Client: An arginine sits on a helix of my target, a thioredoxin family protein from Nocardioides humi, beside a patch of leucines and a strand.

The target sequence is: MSRGVRSATDRDFADLVLGAATPVLVCFHRGAPAADELDVLARDLPWLTCVRIDMDRWPRTAASYRVTEAPTLVLFQRGAPVLTLAAGQQPTLVRRTVEALAPRP

My starting minibinder, 87 residues long, is: DRPFYDLLQELIRLMNRLYKEADNSDNSEKIDKLLKLFEELMRRVAEAAEGESDEEEEERIRMLLELLLEMMERFLEELEAEEERDQ

Here is the predicted structure of the unmutated complex.
Amino acid sequence: MSRGVRSATDRDFADLVLGAATPVLVCFHRGAPAADELDVLARDLPWLTCVRIDMDRWPRTAASYRVTEAPTLVLFQRGAPVLTLAAGQQPTLVRRTVEALAPRP
Amino acid sequence: DRPFYDLLQELIRLMNRLYKEADNSDNSEKIDKLLKLFEELMRRVAEAAEGESDEEEEERIRMLLELLLEMMERFLEELEAEEERDQ
Repeated sequence: MSRGVRSATDRDFADLVLGAATPVLVCFHRGAPAADELDVLARDLPWLTCVRIDMDRWPRTAASYRVTEAPTLVLFQRGAPVLTLAAGQQPTLVRRTVEALAPRP
Repeated sequence: DRPFYDLLQELIRLMNRLYKEADNSDNSEKIDKLLKLFEELMRRVAEAAEGESDEEEEERIRMLLELLLEMMERFLEELEAEEERDQ
């Protein structure tokens, strides 16, 4: 059973995300994490590893991937970013694109 | 891999604009058809990324993504022309 969304830091991002054997959806956020879109995706797509990272507390990771807006979703596969969904994307588009690129095994 | 990334980013941007521009019911069926085509091509991109495709399949996928991008651009132009006439 999926446990929902994990929180990352600049220190453990590589282990949690780049070292993962399965696709990882990362939410770069500011302030208190929004408990909606990423939590819904983690619940509805339980094969997907979902991670959030606070850009204000941990700015080096966001800078490394040139993420400047919050929230920004980045899908990682095999240690590489394969899709970036910036703020303001339609929720249906977000869900369908993530599911299509990271389908149920 | 990287060639698909840039095309996918552009397609996502255009699809998001289509959702915003076609907020009424008359265009919802066309949007749904474009989204279904986009989803199918994305599944094929995922298969290619797993190394299950040869160069001919990857070229075919790229050609289909470019065609879809042109279809979305054309539809956006139609929606924008309708908006200008309504103003």

How do they meet?

Consultant: The structures and binding changes here are all computed predictions, not measurements. That arginine is the target's Arg96, which forms salt bridges with Asp32 and Glu39 on the binder's second helix. Further along, binder Met42 rests against target Thr97, Ala100 and Leu101. The binder's first helix covers the target's strand around Thr84 and reaches Gln90 and Leu93. Throughout, residues numbered below 50 are the binder's, and higher ones are the target's.

Client: Is the Q9H/K20L/M42I candidate worth pursuing for binding?

Consultant: No, it is predicted to bind worse than the start. It replaces Gln9, which hydrogen-bonds to the target's Thr84 backbone, the peripheral Lys20, and the packed Met42. No reliable pose emerges, so the cause stays open.

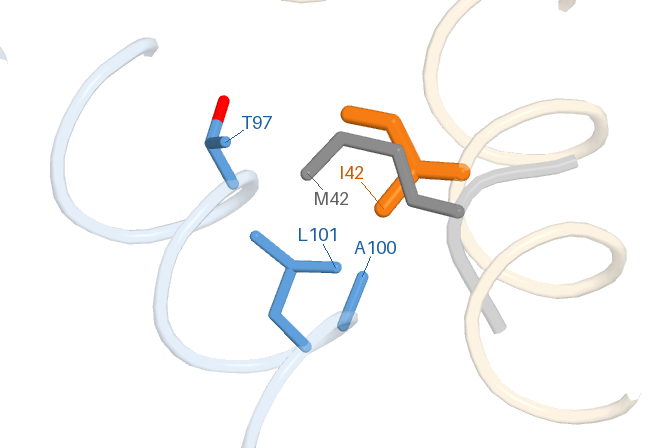
M42I beside Thr97, Ala100 and Leu101, with the old side chain gray, the new one orange and target residues blue. Only one of the repeated predictions is pictured each time, with dashes for its possible hydrogen bonds; the discussion ignores those that don't recur across predictions.

Client: I'm curious whether Y5H/L8E/A49L holds the target more firmly.

Consultant: No, less firmly, by prediction. Tyr5 lies against the target's Val82 and Leu83 and hydrogen-bonds to Thr84, Leu8 grazes Leu101, and Ala49 has no lasting contact. The new placement is uncertain, but a smaller ring and an added charge may suit this greasy surface poorly.

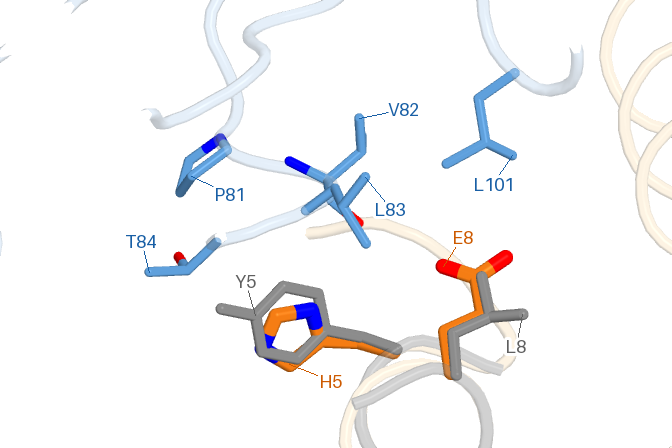
Y5H/L8E laid onto the earlier pose, with target Pro81 to Thr84 and Leu101.

Client: Relative to the start, is Q9E/M15K/E39Q tighter or looser?

Consultant: Looser in the model, with no dependable pose. Gln9 turns acidic beside the target's strand, lysine replaces the methionine on Leu93, and Glu39 loses the charge that pairs with Arg96. Any of these could contribute.

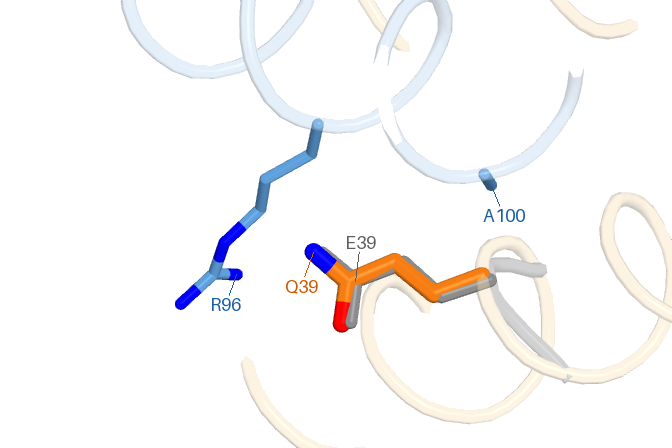
E39Q laid onto the earlier pose, near target Arg96 and Ala100.

Client: Say we engineer in M15K/L35M/R43I. Gain, loss, or no real change?

Consultant: A predicted loss. The original residues touch the target's Leu93, Arg96 and Ala100, respectively, and their replacements cannot be placed with confidence. Burying a lysine against Leu93 is again a suspect, though no candidate isolates it.

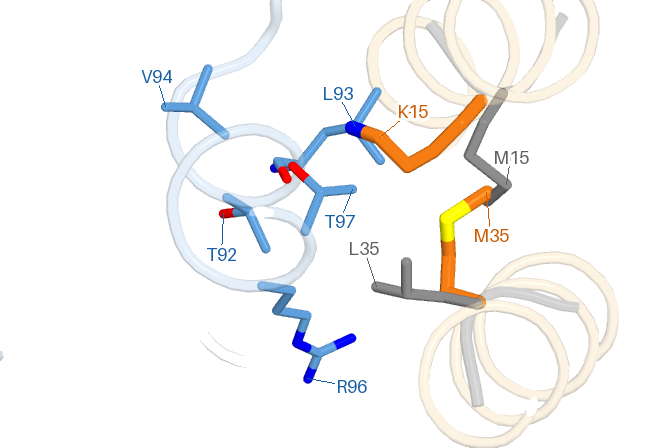
M15K/L35M laid onto the earlier pose, near target Leu93, Arg96 and Thr97.

Client: Is Q9M/F38M/E39Q worth pursuing?

Consultant: No, expect weaker binding. Methionine cannot reproduce Gln9's hydrogen bond, Phe38's ring no longer covers the target's Leu93 and Thr97, and Gln39 cannot form a salt bridge. With the pose unresolved, these remain possible reasons only.

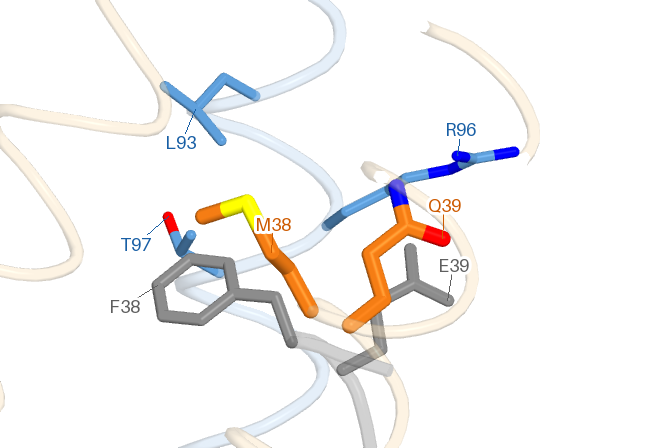
F38M/E39Q laid onto the earlier pose, with target Leu93, Arg96 and Thr97.

Client: Does M42E alone leave the target bound more firmly?

Consultant: No, less firmly in the prediction, which finds no convincing pose. Met42 faces a largely nonpolar stretch of the target's helix, where a carboxylate would probably shed water with little in return.

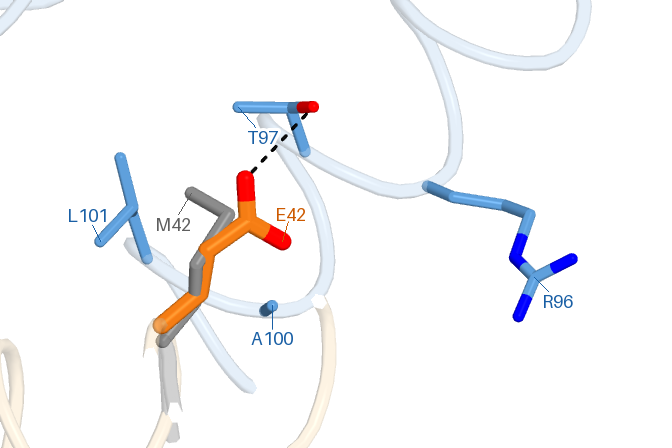
M42E with target Arg96, Thr97, Ala100 and Leu101.

Client: Is A49S a tighter or a looser binder than the start?

Consultant: Tighter, as modelled, so it becomes the best design so far. Where alanine makes no stable contact, Ser49 on the second helix hydrogen-bonds to the target's Ala100 backbone and touches Pro103. A small hydroxyl plausibly suits the exposed backbone near a helix end. Elsewhere, Ile12 gains Leu93, while Tyr5 loses its bond to Thr84 and Met42 leaves Leu101.

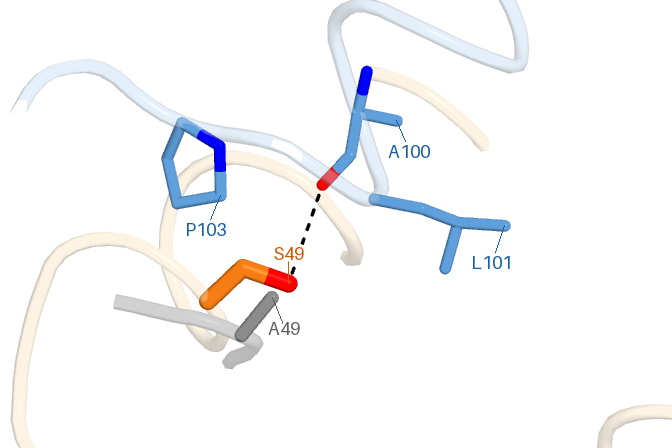
A49S near target Ala100, Leu101 and Pro103, with the old binder laid onto the new pose.

Client: Say we add L14I to that. Gain, loss, or neither?

Consultant: A computed loss, so Leu14 stays. Neither side chain steadily touches the target from this first-helix position. Tyr5 regains its Thr84 bond while Val45 and Ala46 lose Ala100, but the contacts offer no clear explanation.

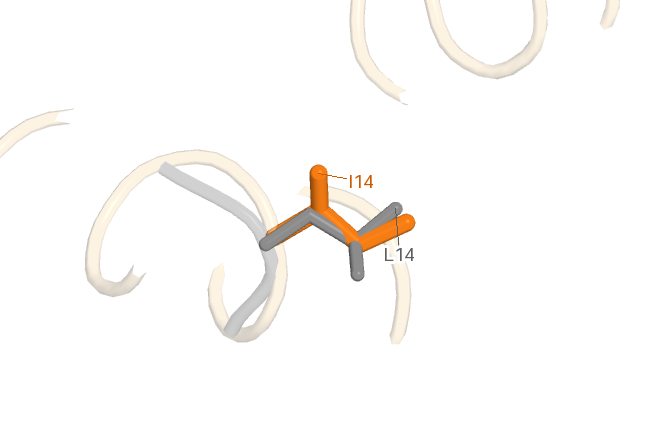
L14I, with no target residue close enough to draw.

Client: Is R2D/L8I/M42L worth pursuing?

Consultant: Yes, it is predicted to bind far better, and all three mutations carry forward. In the binder's opening loop, Asp2 contacts target Val82, whereas Arg2 only brushes Pro81. Position 8 gives up Leu101 and skims Val82 and Leu83. Leu42 nestles against Thr97, Ala100 and Leu101, where Met42 meets Arg96 and Ala100.

The pose also shifts: Tyr5 gains Pro81, Leu83 and the Thr84 bond, while Asn16 loses its bond to the Gln90 backbone. Leucine may fit the nonpolar patch better, but the credit belongs to the combination.

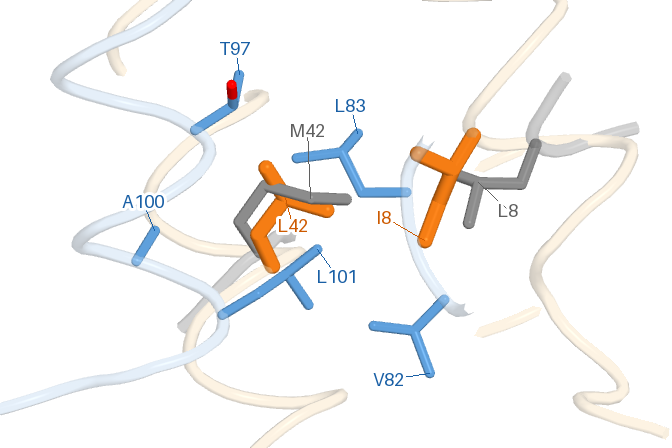
L8I/M42L with target Val82, Leu83, Thr97, Ala100 and Leu101, the old binder laid onto the new pose.

Client: Does I12M/L35V/E39D grip more firmly than the best design so far?

Consultant: No, far less firmly, by prediction. Ile12 spans the target's strand and helix, whereas Met12 keeps Leu93 and Thr97 but loses Leu83 and Leu85. Val35 still touches Arg96. Asp39 retains its salt bridge without glutamate's packing, and Asp32's bridge disappears. Both binder helices may share the blame.

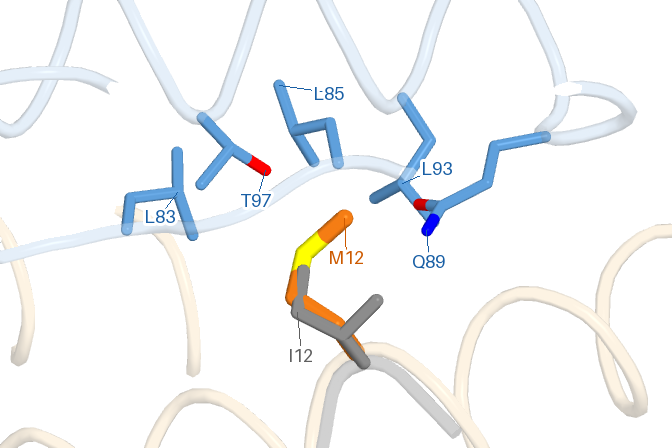
I12M among target Leu83, Leu85, Gln89, Leu93 and Thr97.

Client: And D1S/S28L/D32E, tighter or looser?

Consultant: Tighter in the model, making it the new best design so far. Ser1 drops a faint contact with target Ala80, and position 28 has no steady contact either way. Glu32 keeps the salt bridge to Arg96. Its extra reach might ease that pairing, though the contacts do not show which mutation helps.

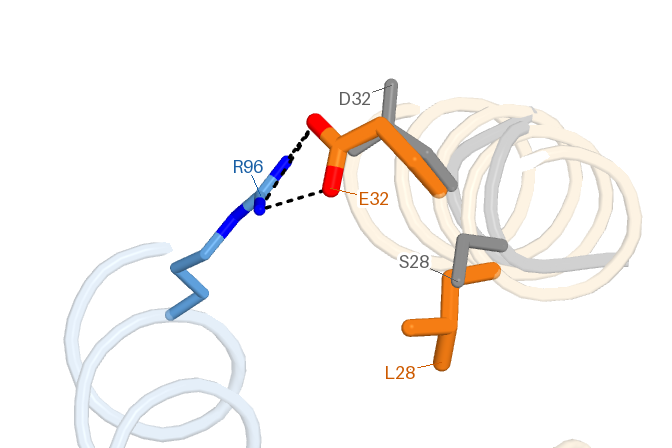
S28L/D32E with target Arg96.

Client: Suppose we introduce D2T/I8L/E39D. Gain, loss, or no real change?

Consultant: A large predicted loss, without a trustworthy pose. It replaces Asp2 against target Val82, restores leucine at position 8, and shortens the acid lying along Arg96. That shortening is a recurring suspect, but is not isolated here.

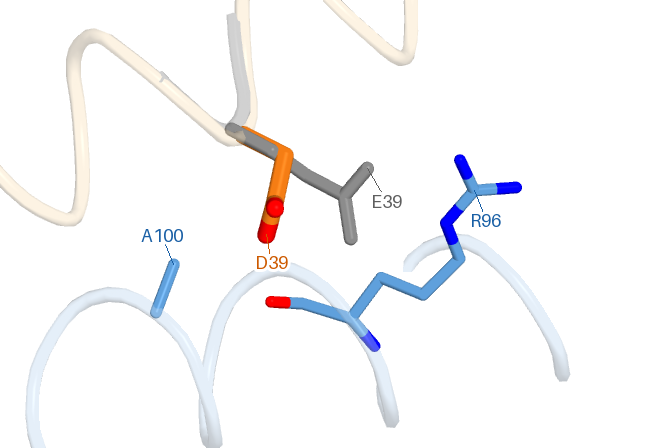
E39D laid onto the earlier pose, beside target Arg96 and Ala100.

Client: Is L42I on its own worth pursuing?

Consultant: No, its computed binding is far worse. Ile42 keeps the target's Ala100 and Leu101 but misses Thr97. Asp2, Tyr5 and Ile12 also lose strand contacts, although Asn16 regains the Gln90 backbone. Since both side chains are hydrophobic and equal in size, shape is the likely issue: isoleucine branches closer to the backbone.

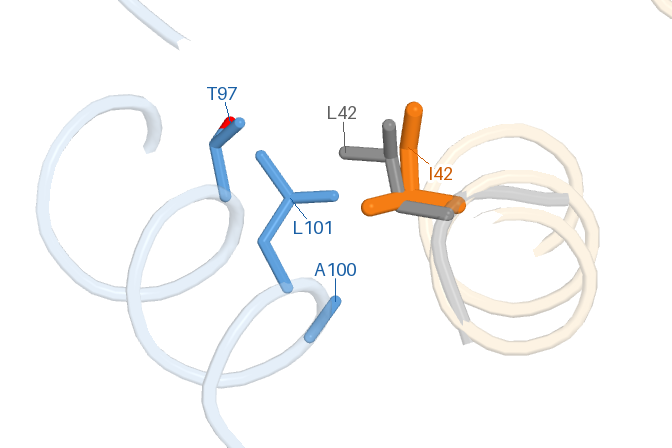
L42I against target Thr97, Ala100 and Leu101.

Client: I wonder whether N16Y/E39D/S49Y binds more firmly.

Consultant: No, much less firmly, as modelled. Tyr16 trades asparagine's hydrogen bond to target Gln89 for one to the Gly88 backbone, and leans on both residues. Tyr49 reaches Val82, whereas Ser49 by now only grazes Arg78. However, Asp39 again loses packing against Arg96, and Ile12 loses Leu93. New aromatic contacts apparently do not offset the disruption.

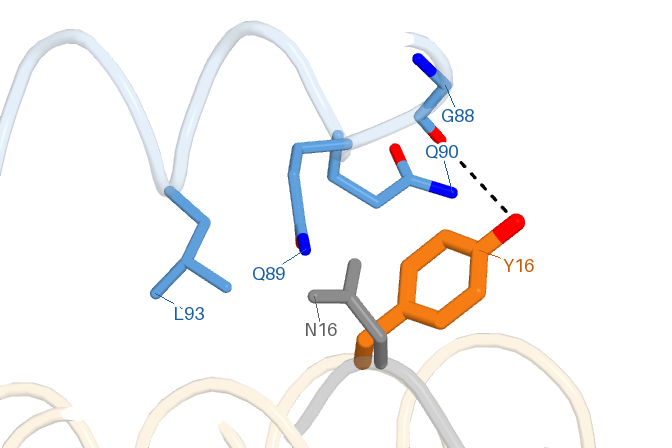
N16Y with target Gly88, Gln89, Gln90 and Leu93.

Client: Against the best design so far, is E39K tighter or looser?

Consultant: Far looser, by prediction, with no settled pose. Glu39 both lies against the target's Arg96 and pairs with its charge. Lysine removes that attraction and probably adds repulsion.

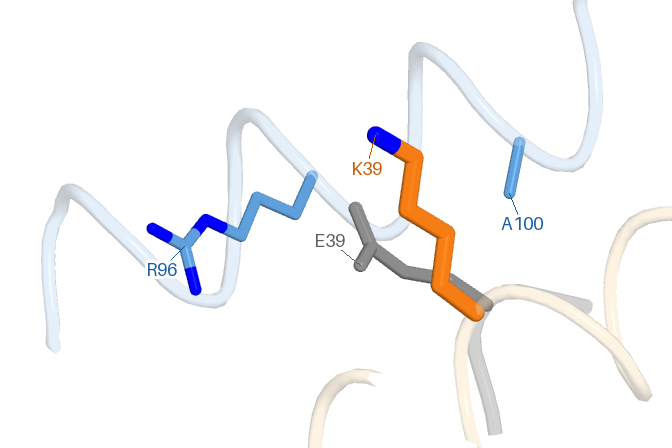
E39K near target Arg96 and Ala100.

Client: Say we make Y5A/Q9M/Y19D. Gain, loss, or neither?

Consultant: A large loss is expected. Tyr5 covers the target's Pro81, Val82 and Leu83, both it and Gln9 hydrogen-bond to Thr84, and Tyr19 rests on Gln90. The new pose is uncertain, but removing those rings and polar groups plausibly unseats the first helix.

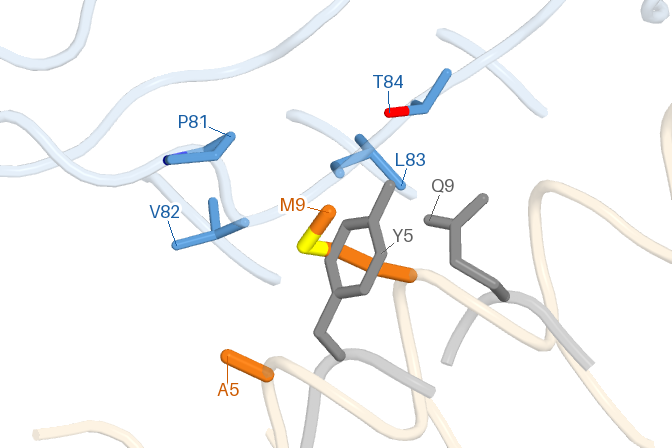
Y5A/Q9M along target Pro81, Val82, Leu83 and Thr84.

Client: Is E32V worth pursuing for binding?

Consultant: No, it is predicted to bind far worse. Glu32's salt bridge to target Arg96 vanishes, and the binder adopts a different pose with Val32 against Ala100. That suggests the acid helps hold the helices in register.

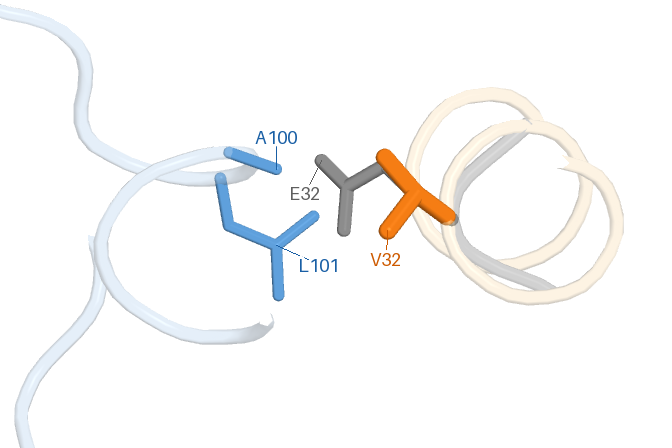
E32V near target Ala100 and Leu101, with the old binder laid onto the new pose.

Client: Which design comes out best overall?

Consultant: The one carrying D1S/R2D/L8I/S28L/D32E/M42L/A49S, predicted to bind far better than the start, with a confidently modelled interface.

Its sequence is: SDPFYDLIQELIRLMNRLYKEADNSDNLEKIEKLLKLFEELLRRVAEASEGESDEEEEERIRMLLELLLEMMERFLEELEAEEERDQ

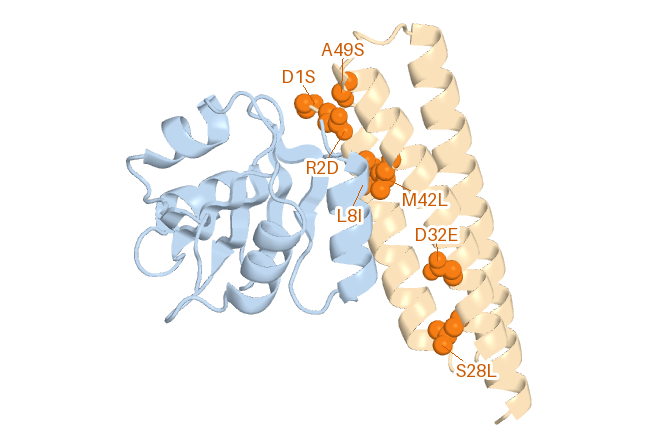
The final complex, with the target pale blue, the binder pale orange and side chains that differ from the start as orange spheres.

Client: So what does this target want from a binder?

Consultant: The predictions favor acids at binder positions 32 and 39, both glutamate in the best design, to pair with target Arg96. They favor leucine at 42 against Thr97, Ala100 and Leu101. On the first helix, Tyr5 and Gln9 supply packing and hydrogen bonds to the target's strand, while hydrophobic Ile12 and Met15 cover its leucines, though that evidence comes from grouped mutations. Serine at 49 helps when introduced, but its hydrogen bond does not persist.

The predictions argue against lysine at 39, valine at 32, and glutamate or isoleucine at 42. Aspartate at 39 and lysine at 15 appear only in losing combinations. Even a leucine-to-isoleucine swap deserves caution, including at position 14, which has no steady contact with the target.